The target is a bifunctional nuclease family protein from an Elusimicrobiota bacterium, possibly a single domain of it.

Target sequence: MKEILVKIYSIASSLTESIIFLDEVDGIRILPIWIGPFEAQSIAIKMSGYVSPRPMTHDLLYRVIRDIGARVTKVLISGISENTYFSKIYISYNDNKTIEIDSRPSDAIALSVRSGSPIYISEDVFEHSQVLAKPISDEEIKTFKEKLKNLTPKDIIGDNPPKKEKEGKDEQETDN

Starting antibody Fv, with heavy (HC) and light (LC) chains each numbered sequentially: VH: EVQLQQSGPELVKPGASVKMSCKASGYTFTDYSIHWVKQKPGQGLEWIGYIYPGNGSTKYNEKFKGKATLTSDKSSSTAYMELSSLTSEDSAVYYCARRSSLDYWGQGTLVTVSA VL: DIVMTQSPATLSVTPGDRVSLSCRASQSTLLPVHWYRQKSHESPRLLIKYNSALESGIPSRFSGSGSGSDFTLSINSVEPEDVGVYYCQNKYGGKLTFGSGTKLEIK

Folding the sequences together gives this model.
Amino acid sequence: MKEILVKIYSIASSLTESIIFLDEVDGIRILPIWIGPFEAQSIAIKMSGYVSPRPMTHDLLYRVIRDIGARVTKVLISGISENTYFSKIYISYNDNKTIEIDSRPSDAIALSVRSGSPIYISEDVFEHSQVLAKPISDEEIKTFKEKLKNLTPKDIIGDNPPKKEKEGKDEQETDN
Amino acid sequence: EVQLQQSGPELVKPGASVKMSCKASGYTFTDYSIHWVKQKPGQGLEWIGYIYPGNGSTKYNEKFKGKATLTSDKSSSTAYMELSSLTSEDSAVYYCARRSSLDYWGQGTLVTVSA
Amino acid sequence: DIVMTQSPATLSVTPGDRVSLSCRASQSTLLPVHWYRQKSHESPRLLIKYNSALESGIPSRFSGSGSGSDFTLSINSVEPEDVGVYYCQNKYGGKLTFGSGTKLEIK
């Protein structure tokens, strides 16, 4: 299986939903993934350099891994099925032992930004997903945000919201 | 160096089935998807579907569900397409190509459905 | 579903001309297109991927641009070997859709 190194390109948020854009480091592809707004905030806070007075949940998760003598070696967005993304957190411990932990992409990425571990996407995921090309202009980002008002995660990426109708519902605009 | 070698032309009767092959070389077969594309004589290109040999996953154009079946064999680095219940509308050249960008193409397999 | 419409259907040119081939998606998206040339009796060949990235081994006279719903393939100075049919392709909803094609001819 081919694994593609990516980095965080940007995060677009609304009150109820967020999208993280993952940028292929040695290429031109960008993968948008729907994530929860709390997880998006957790990622954004860490990337901004802000240090909270008390550890947030993802800070605590990282501290537990570190303090038991383990290390996050990479995270992989490993699959997509019926608009749900799957990821794995790779943890090494006890000299060369490695475990894979199933995770949502949002939690895996939140851990990656804290541990400094690389983020990979499998080629399979790119093939099964809606893929954008870089560079993305500010105008194109605005266009995608307008479509955000009218899309469900099932239309683009792997979040299966319960039977939410697209028409006639309260929609929230992102203030980003 | 990347090559997709397709099987030779087929002359078949209506109602029969045909299975064609696409042998990949010059790259790791399980790394990338194989897409199939139809082209009727003098006409444009129509996407049939893909198979990802790494895990066997497939996706089909709705028009070809029930018509085309995509499989692969990792040990021979070969993708297959079977077309069933053939009619004159199935007479075409069928291409295999690698990845959704279709960066490498086979030479095509001509299928002629004739009474 | 997306329909990809190419224009003109046929373009007759003289070697050395600068030409532009148009591809329009039926709805505006951020999703990119790829461009192929098919010479007579040959399989298609990828020229431009992801709107503007030139594929390895393709002459620099080819370029691509555009976004949203409007995409363009440009040939700076047409050469006789550029004769063929040009297709655009887009992936939307996991499906690949080809444009109708533009036939490039030499006068």
């Amino acid at each position: 299986m081919k694994e593609i190194l990516v980095k965080i390109y940007s995060i677009a948020s609304s009150l109820t939903e967020s999208i993280i854009f993952l940028d292929e480091v040695d290429g031109i592809r960008i993968l948008p993934i729907w994530i929860g707004p709390f997880e998006a905030q957790s990622i954004a806070i860490k990337m901004s350099g802000y240090v909270s007075p008390r550890p947030m949940t993802h800070d605590l998760l990282y501290r537990v891994i570190r303090d038991i003598g383990a290390r996050v070696t990479k995270v992989l967005i490993s699959g997509i099925s019926e608009n749900t993304y799957f990821s794995k957190i790779y943890i090494s411990y006890n000299d060369n032992k490695t475990i894979e932990i199933d995770s949502r992409p949002s939690d895996a990425i939140a851990l990656s930004v804290r541990s400094g571990s690389p983020i990979y996407i499998s080629e399979d995921v790119f093939e099964h997903s809606q893929v954008l090309a870089k560079p993305i202009s500010d105008e194109e980002i605005k266009t995608f945000k307008e479509k955000l008002k009218n899309l469900t995660p099932k239309d683009i990426i792997g979040d299966n919201p319960p039977k939410k109708e697209k028409e006639g519902k309260d929609e929230q605009e992102t203030d980003n | 160096e990347v090559q997709l070698q397709q099987s030779g032309p087929e002359l078949v009767k209506p109602g029969a089935s045909v299975k064609m092959s696409c042998k990949a070389s010059g790259y790791t077969f399980t790394d990338y998807s194989i897409h199939w594309v139809k082209q009727k004589p003098g006409q444009g290109l129509e996407w049939i579907g893909y198979i990802y040999p790494g895990n066997g996953s497939t996706k089909y154009n709705e028009k070809f569900k029930g018509k085309a079946t995509l499989t692969s064999d990792k040990s021979s680095s070969t993708a297959y397409m079977e077309l069933s219940s053939l009619t004159s509308e199935d007479s075409a050249v069928y291409y295999c190509a690698r990845r959704s960008s279709l960066d490498y193409w086979g030479q095509g397999t001509l299928v002629t459905v004739s009474a | 579903d997306i329909v990809m419409t190419q224009s003109p259907a046929t373009l007759s040119v003289t070697p050395g001309d600068r030409v532009s081939l148009s591809c329009r998606a039926s709805q505006s998206t951020l999703l990119p297109v790829h461009w192929y040339r098919q010479k007579s009796h040959e399989s298609p060949r990828l020229l431009i991927k992801y709107n503007s990235a030139l594929e390895s081994g393709i002459p620099s006279r080819f370029s691509g641009s555009g976004s949203g719903s409007d995409f363009t393939l440009s040939i700076n100075s047409v050469e006789p070997e550029d004769v063929g049919v040009y297709y655009c392709q887009n992936k939307y909803g996991g499906k690949l859709t080809f444009g109708s094609g533009t036939k490039l001819e030499i006068k």

All structures and outcomes here were computed, and none was tested in the laboratory.

The first round, HC S33D + LC L31V, was predicted to improve binding. In CDR-H1, HC S33 had hydrogen-bonded to target E127. The aspartate instead bonded to and rested against target H128, despite lying near the negative charge of E127. HC H35 and Y50 lost their hydrogen bonds to the target, while HC R99 gained a salt bridge to E127. In CDR-L1, the shorter valine only grazed target Q130, where the leucine had packed. The new polar pairings may have outweighed the losses, but neither swap was tested alone. This design became the parent sequence, the basis for further swaps.

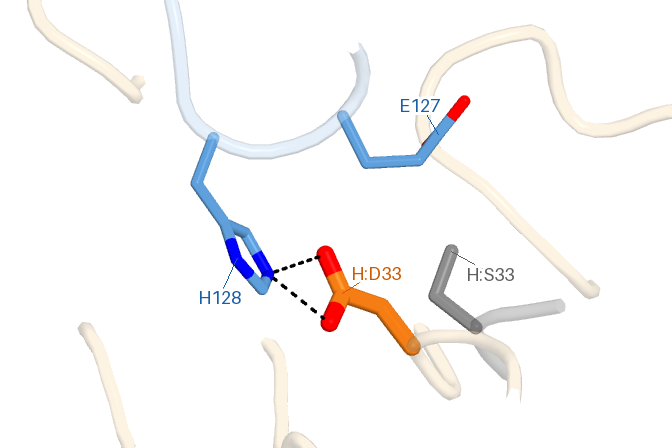
HC S33D beside target E127 and H128, with the old side chain in gray, the new one in orange and target residues in blue. Here and below, any dashes link polar atoms that lie close in one sampled model; the description keeps to bonds found in a majority of the models.

Next came HC Y32K, a predicted loss. The CDR-H1 tyrosine had lain against target E123, whereas the lysine hardly reached it and the antibody shifted on the target. An opposite charge was apparently no substitute for the ring's broad surface. The tyrosine stayed.

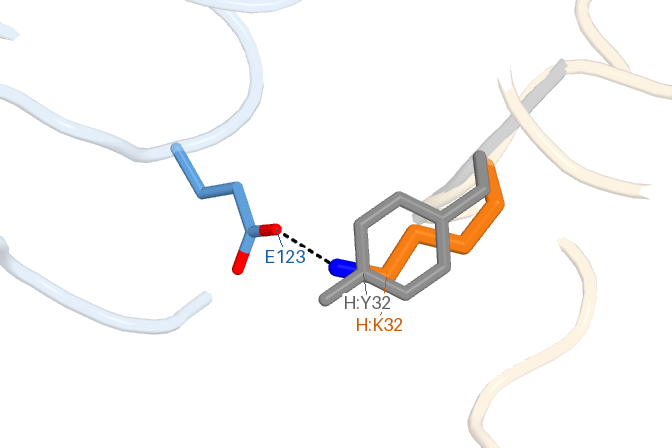
HC Y32K near target E123, with the old binder laid onto the new pose.

LC P32F left predicted binding about level. This CDR-L1 position traded contact with target A133 for contact with target V131, which LC Y50 stopped touching. One hydrophobic contact seems to have replaced another, and the swap was not kept.

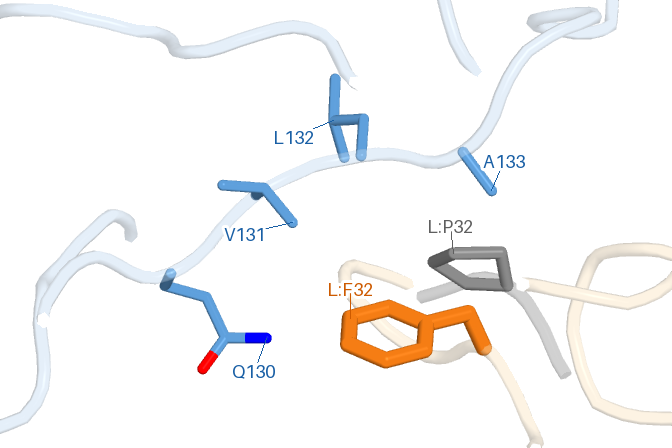
LC P32F with target Q130, V131, L132 and A133.

With LC G94S, the prediction was again essentially unchanged. The CDR-L3 glycine had only brushed target Q130, and the serine found no lasting partner for its hydroxyl. The parent sequence stood.

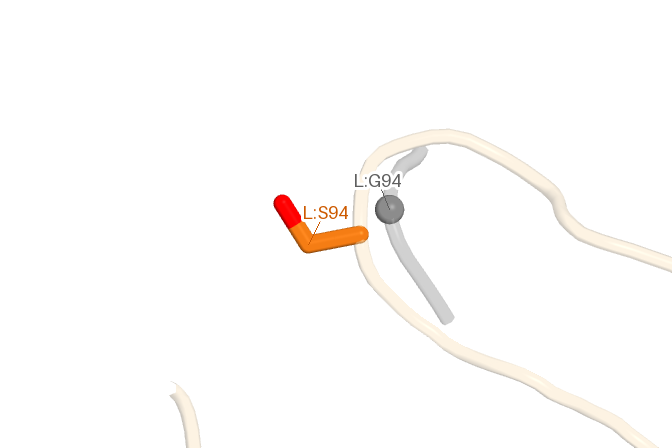
LC G94S, with no target residue close enough to be drawn.

LC Y50G made no appreciable difference to predicted binding. The CDR-L2 tyrosine had covered target I28, R29, V131 and A133, while glycine barely met I28 and A133. HC R99 also lost its bridge to target E127. New packing by HC D31 and Y32 on target K2, and HC Y50 on target H128, may have compensated. The swap was set aside, but it showed that a residue with many contacts can be dispensable.

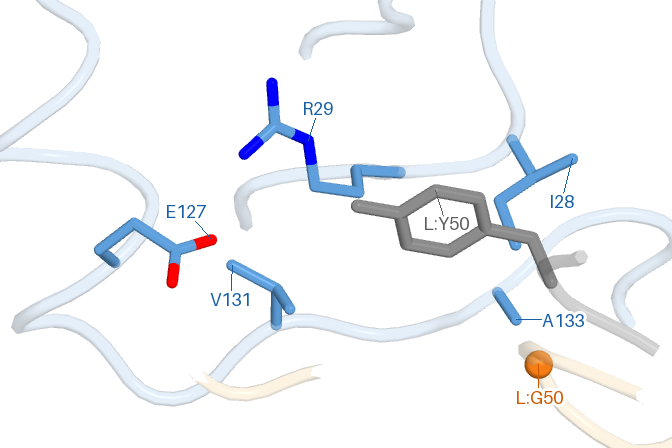
LC Y50G with target I28, R29, E127, V131 and A133.

LC K91T came out behind in the prediction. From CDR-L3, the lysine had hydrogen-bonded to the backbone of target E127 and S129, and its own backbone had bonded to target Q130. Threonine kept only a faint contact with Q130, probably being too short to reach the backbone oxygens that suit a lysine's amino group. The lysine was retained.

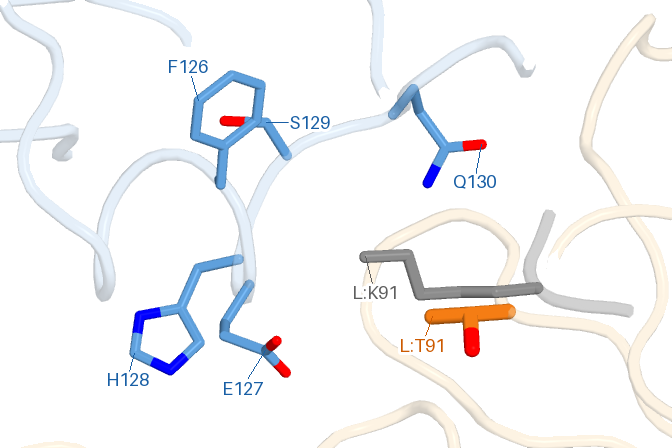
LC K91T with target F126, E127, H128, S129 and Q130.

The following round, HC D31E + LC S52R, gave a predicted gain. HC D31 had scarcely touched target M1, but the longer glutamate hydrogen-bonded to the backbone of target K2. In CDR-L2, a serine that had skimmed target I28 and K134 became an arginine resting on target P135. LC K91 also acquired a salt bridge to target D159. Extra reach plausibly helped, though the credit could not be divided between the swaps. Both entered the parent sequence.

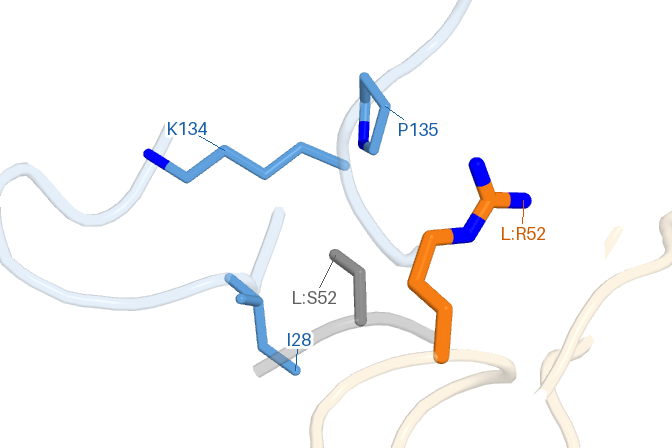
LC S52R with target I28, K134 and P135.

LC L30Y + LC G94N finished roughly even with the parent sequence in the prediction. The CDR-L1 leucine had packed against target F144, but in a shifted pose the tyrosine just grazed target L132. Position 94 exchanged a marginal contact with target D159 for one with target H128. HC Y50 and K59 lost hydrogen bonds to D159, perhaps offset by the acidic HC D33 no longer lying near it. The pair was not adopted.

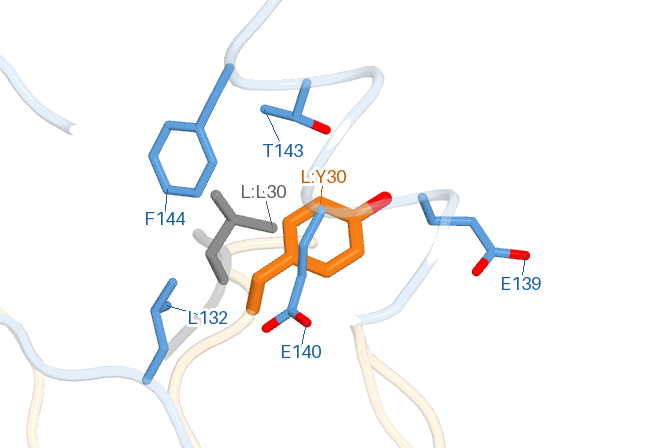
LC L30Y with target L132, E139, E140, T143 and F144.

HC K59L + LC K91V was predicted to impair binding severely. HC K59, in CDR-H2, had bonded to the backbone of target D159, while LC K91 had engaged target E127, Q130 and D159. Neither hydrophobic replacement held a steady contact, and the pose moved. Such side chains cannot donate hydrogen bonds or pair with an acid, which likely explained the drop, though each swap's share was unknown. Both lysines stayed.

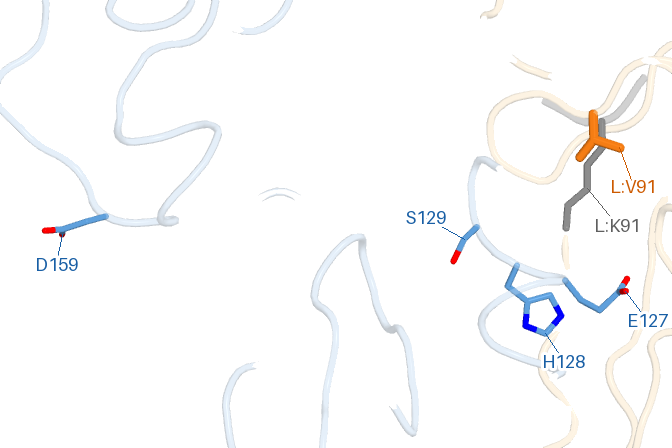
LC K91V with target E127, H128, S129 and D159.

LC R52V + LC Y92W was expected to be a weaker binder. Valine gave up the arginine's contact with target P135 and barely reached target I28. In CDR-L3, tryptophan packed against target Q130 and L151, where tyrosine had only brushed Q130. However, HC Y50 and LC K91 lost their polar links to target D159. The added packing apparently did not cover these losses, and the pair was dropped.

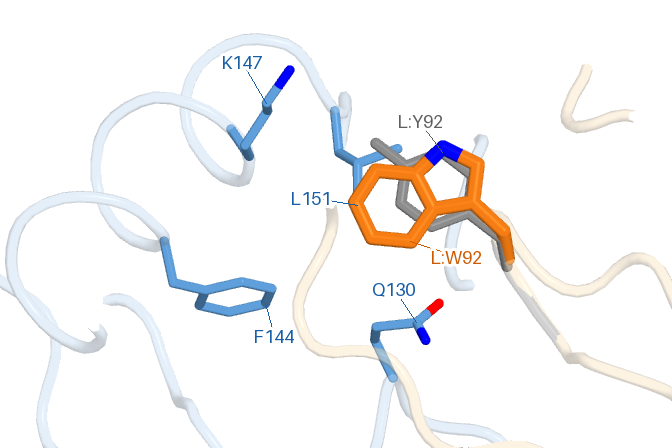
LC Y92W with target Q130, F144, K147 and L151, with the old binder laid onto the new pose.

HC R99Y + LC K49I fell far behind in the prediction. The CDR-H3 arginine had formed salt bridges with target E123 and E127, despite the nearby positive charge of target R29. Tyrosine merely packed on E127, and HC E31 and Y32 lost their target contacts too. The LC framework position 49 went from no steady contact to a light touch on target I28. Removing the charge facing the glutamates was the likelier cause, although it was not isolated. Neither swap was kept.

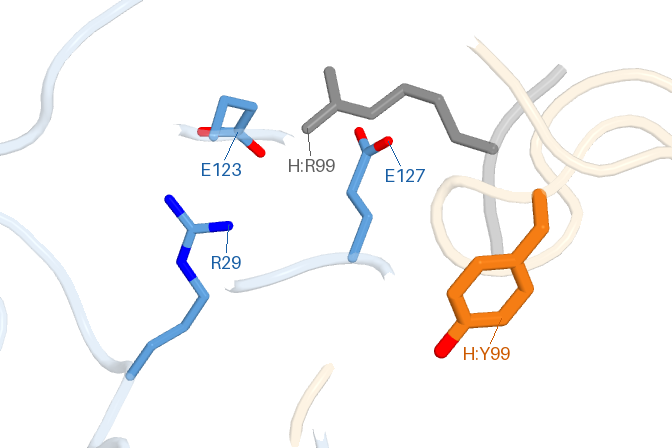
HC R99Y with target R29, E123 and E127.

LC K91E brought a large predicted loss. The lysine had bonded to target E127 and Q130 and bridged to target D159, but with glutamate the complex could not be modelled reliably. An acid would presumably be repelled by D159 and the backbone oxygens. The parent sequence was unchanged.

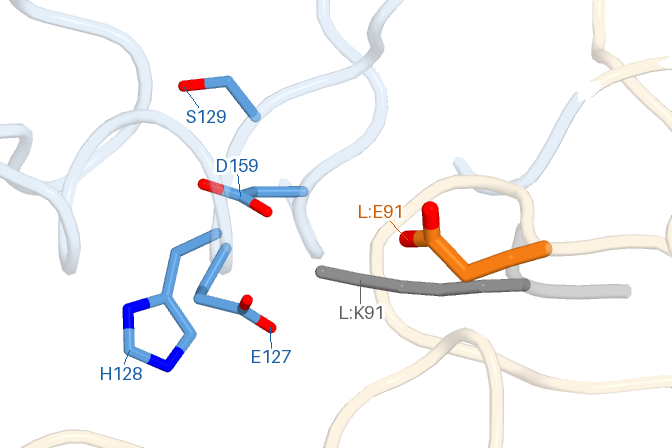
LC K91E with target E127, H128, S129 and D159.

LC L30Y, on its own, was predicted to boost binding. In place of leucine's contact with target F144, the tyrosine lay against target K147, L151 and D155, a mixed surface that plausibly suits a ring with a polar tip. LC R52 moved from target P135 to I136. Since this swap had brought no gain alongside LC G94N on the same parent sequence, the asparagine had probably masked its benefit. The tyrosine was carried forward.

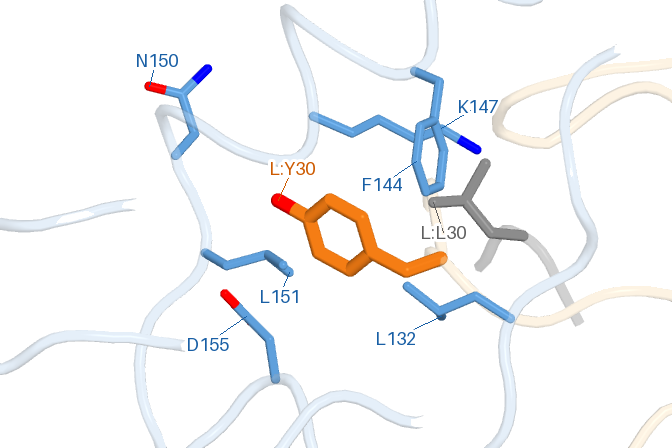
LC L30Y with target L132, F144, K147, N150, L151 and D155.

LC K91R was predicted to diminish binding. Arginine preserved the lysine's links to target E127, Q130 and D159 and added a hydrogen bond to the backbone of target S129. The contacts therefore did not explain the loss, though the bulkier tip may have fitted less comfortably. Lysine remained.

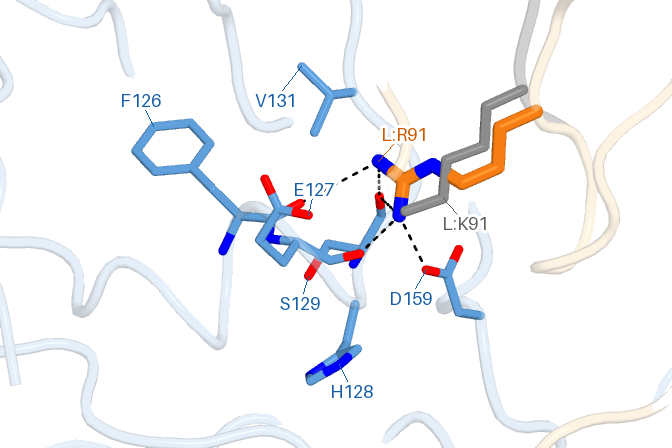
LC K91R with target F126, E127, H128, S129, V131 and D159.

The best design carried HC D31E + HC S33D + LC L30Y + LC L31V + LC S52R. It was expected to be a much stronger binder than the starting antibody, and its interface was modelled with confidence.

Final sequence: VH: EVQLQQSGPELVKPGASVKMSCKASGYTFTEYDIHWVKQKPGQGLEWIGYIYPGNGSTKYNEKFKGKATLTSDKSSSTAYMELSSLTSEDSAVYYCARRSSLDYWGQGTLVTVSA VL: DIVMTQSPATLSVTPGDRVSLSCRASQSTYVPVHWYRQKSHESPRLLIKYNRALESGIPSRFSGSGSGSDFTLSINSVEPEDVGVYYCQNKYGGKLTFGSGTKLEIK

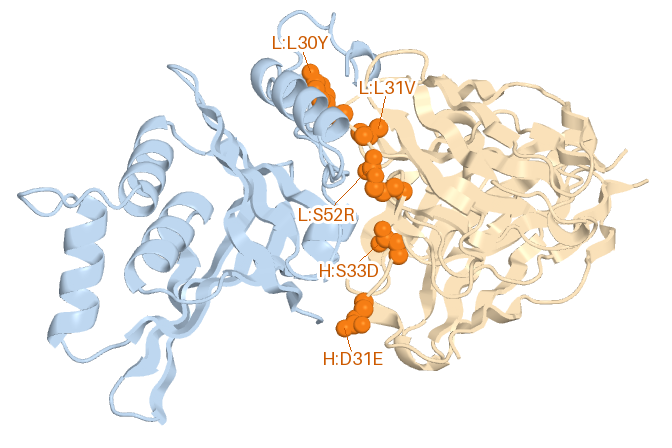
The whole final complex, with the target in pale blue, the binder in pale orange and side chains that differ from the start as orange spheres.

Overall, the predictions favored positive charges facing the target's acidic residues: arginine at HC 99 for target E123 and E127, and specifically lysine at LC 91 for target D159 and the E127 backbone. They favored tyrosine at HC 32 against target E123, and at LC 30 against target K147, L151 and D155.

Less certainly, because they changed only in pairs, the predictions supported HC D33 at target H128, HC E31 and K59 reaching the target backbone, and LC R52, which in the final model touched target I28 and I136, bonded to the K134 backbone and bridged to E140. LC 32 and 50 tolerated the swaps tried without benefit. The changes to avoid were replacing LC K91, even with arginine, putting lysine at HC 32, and probably removing the charge at HC 99 or pairing LC N94 with Y30.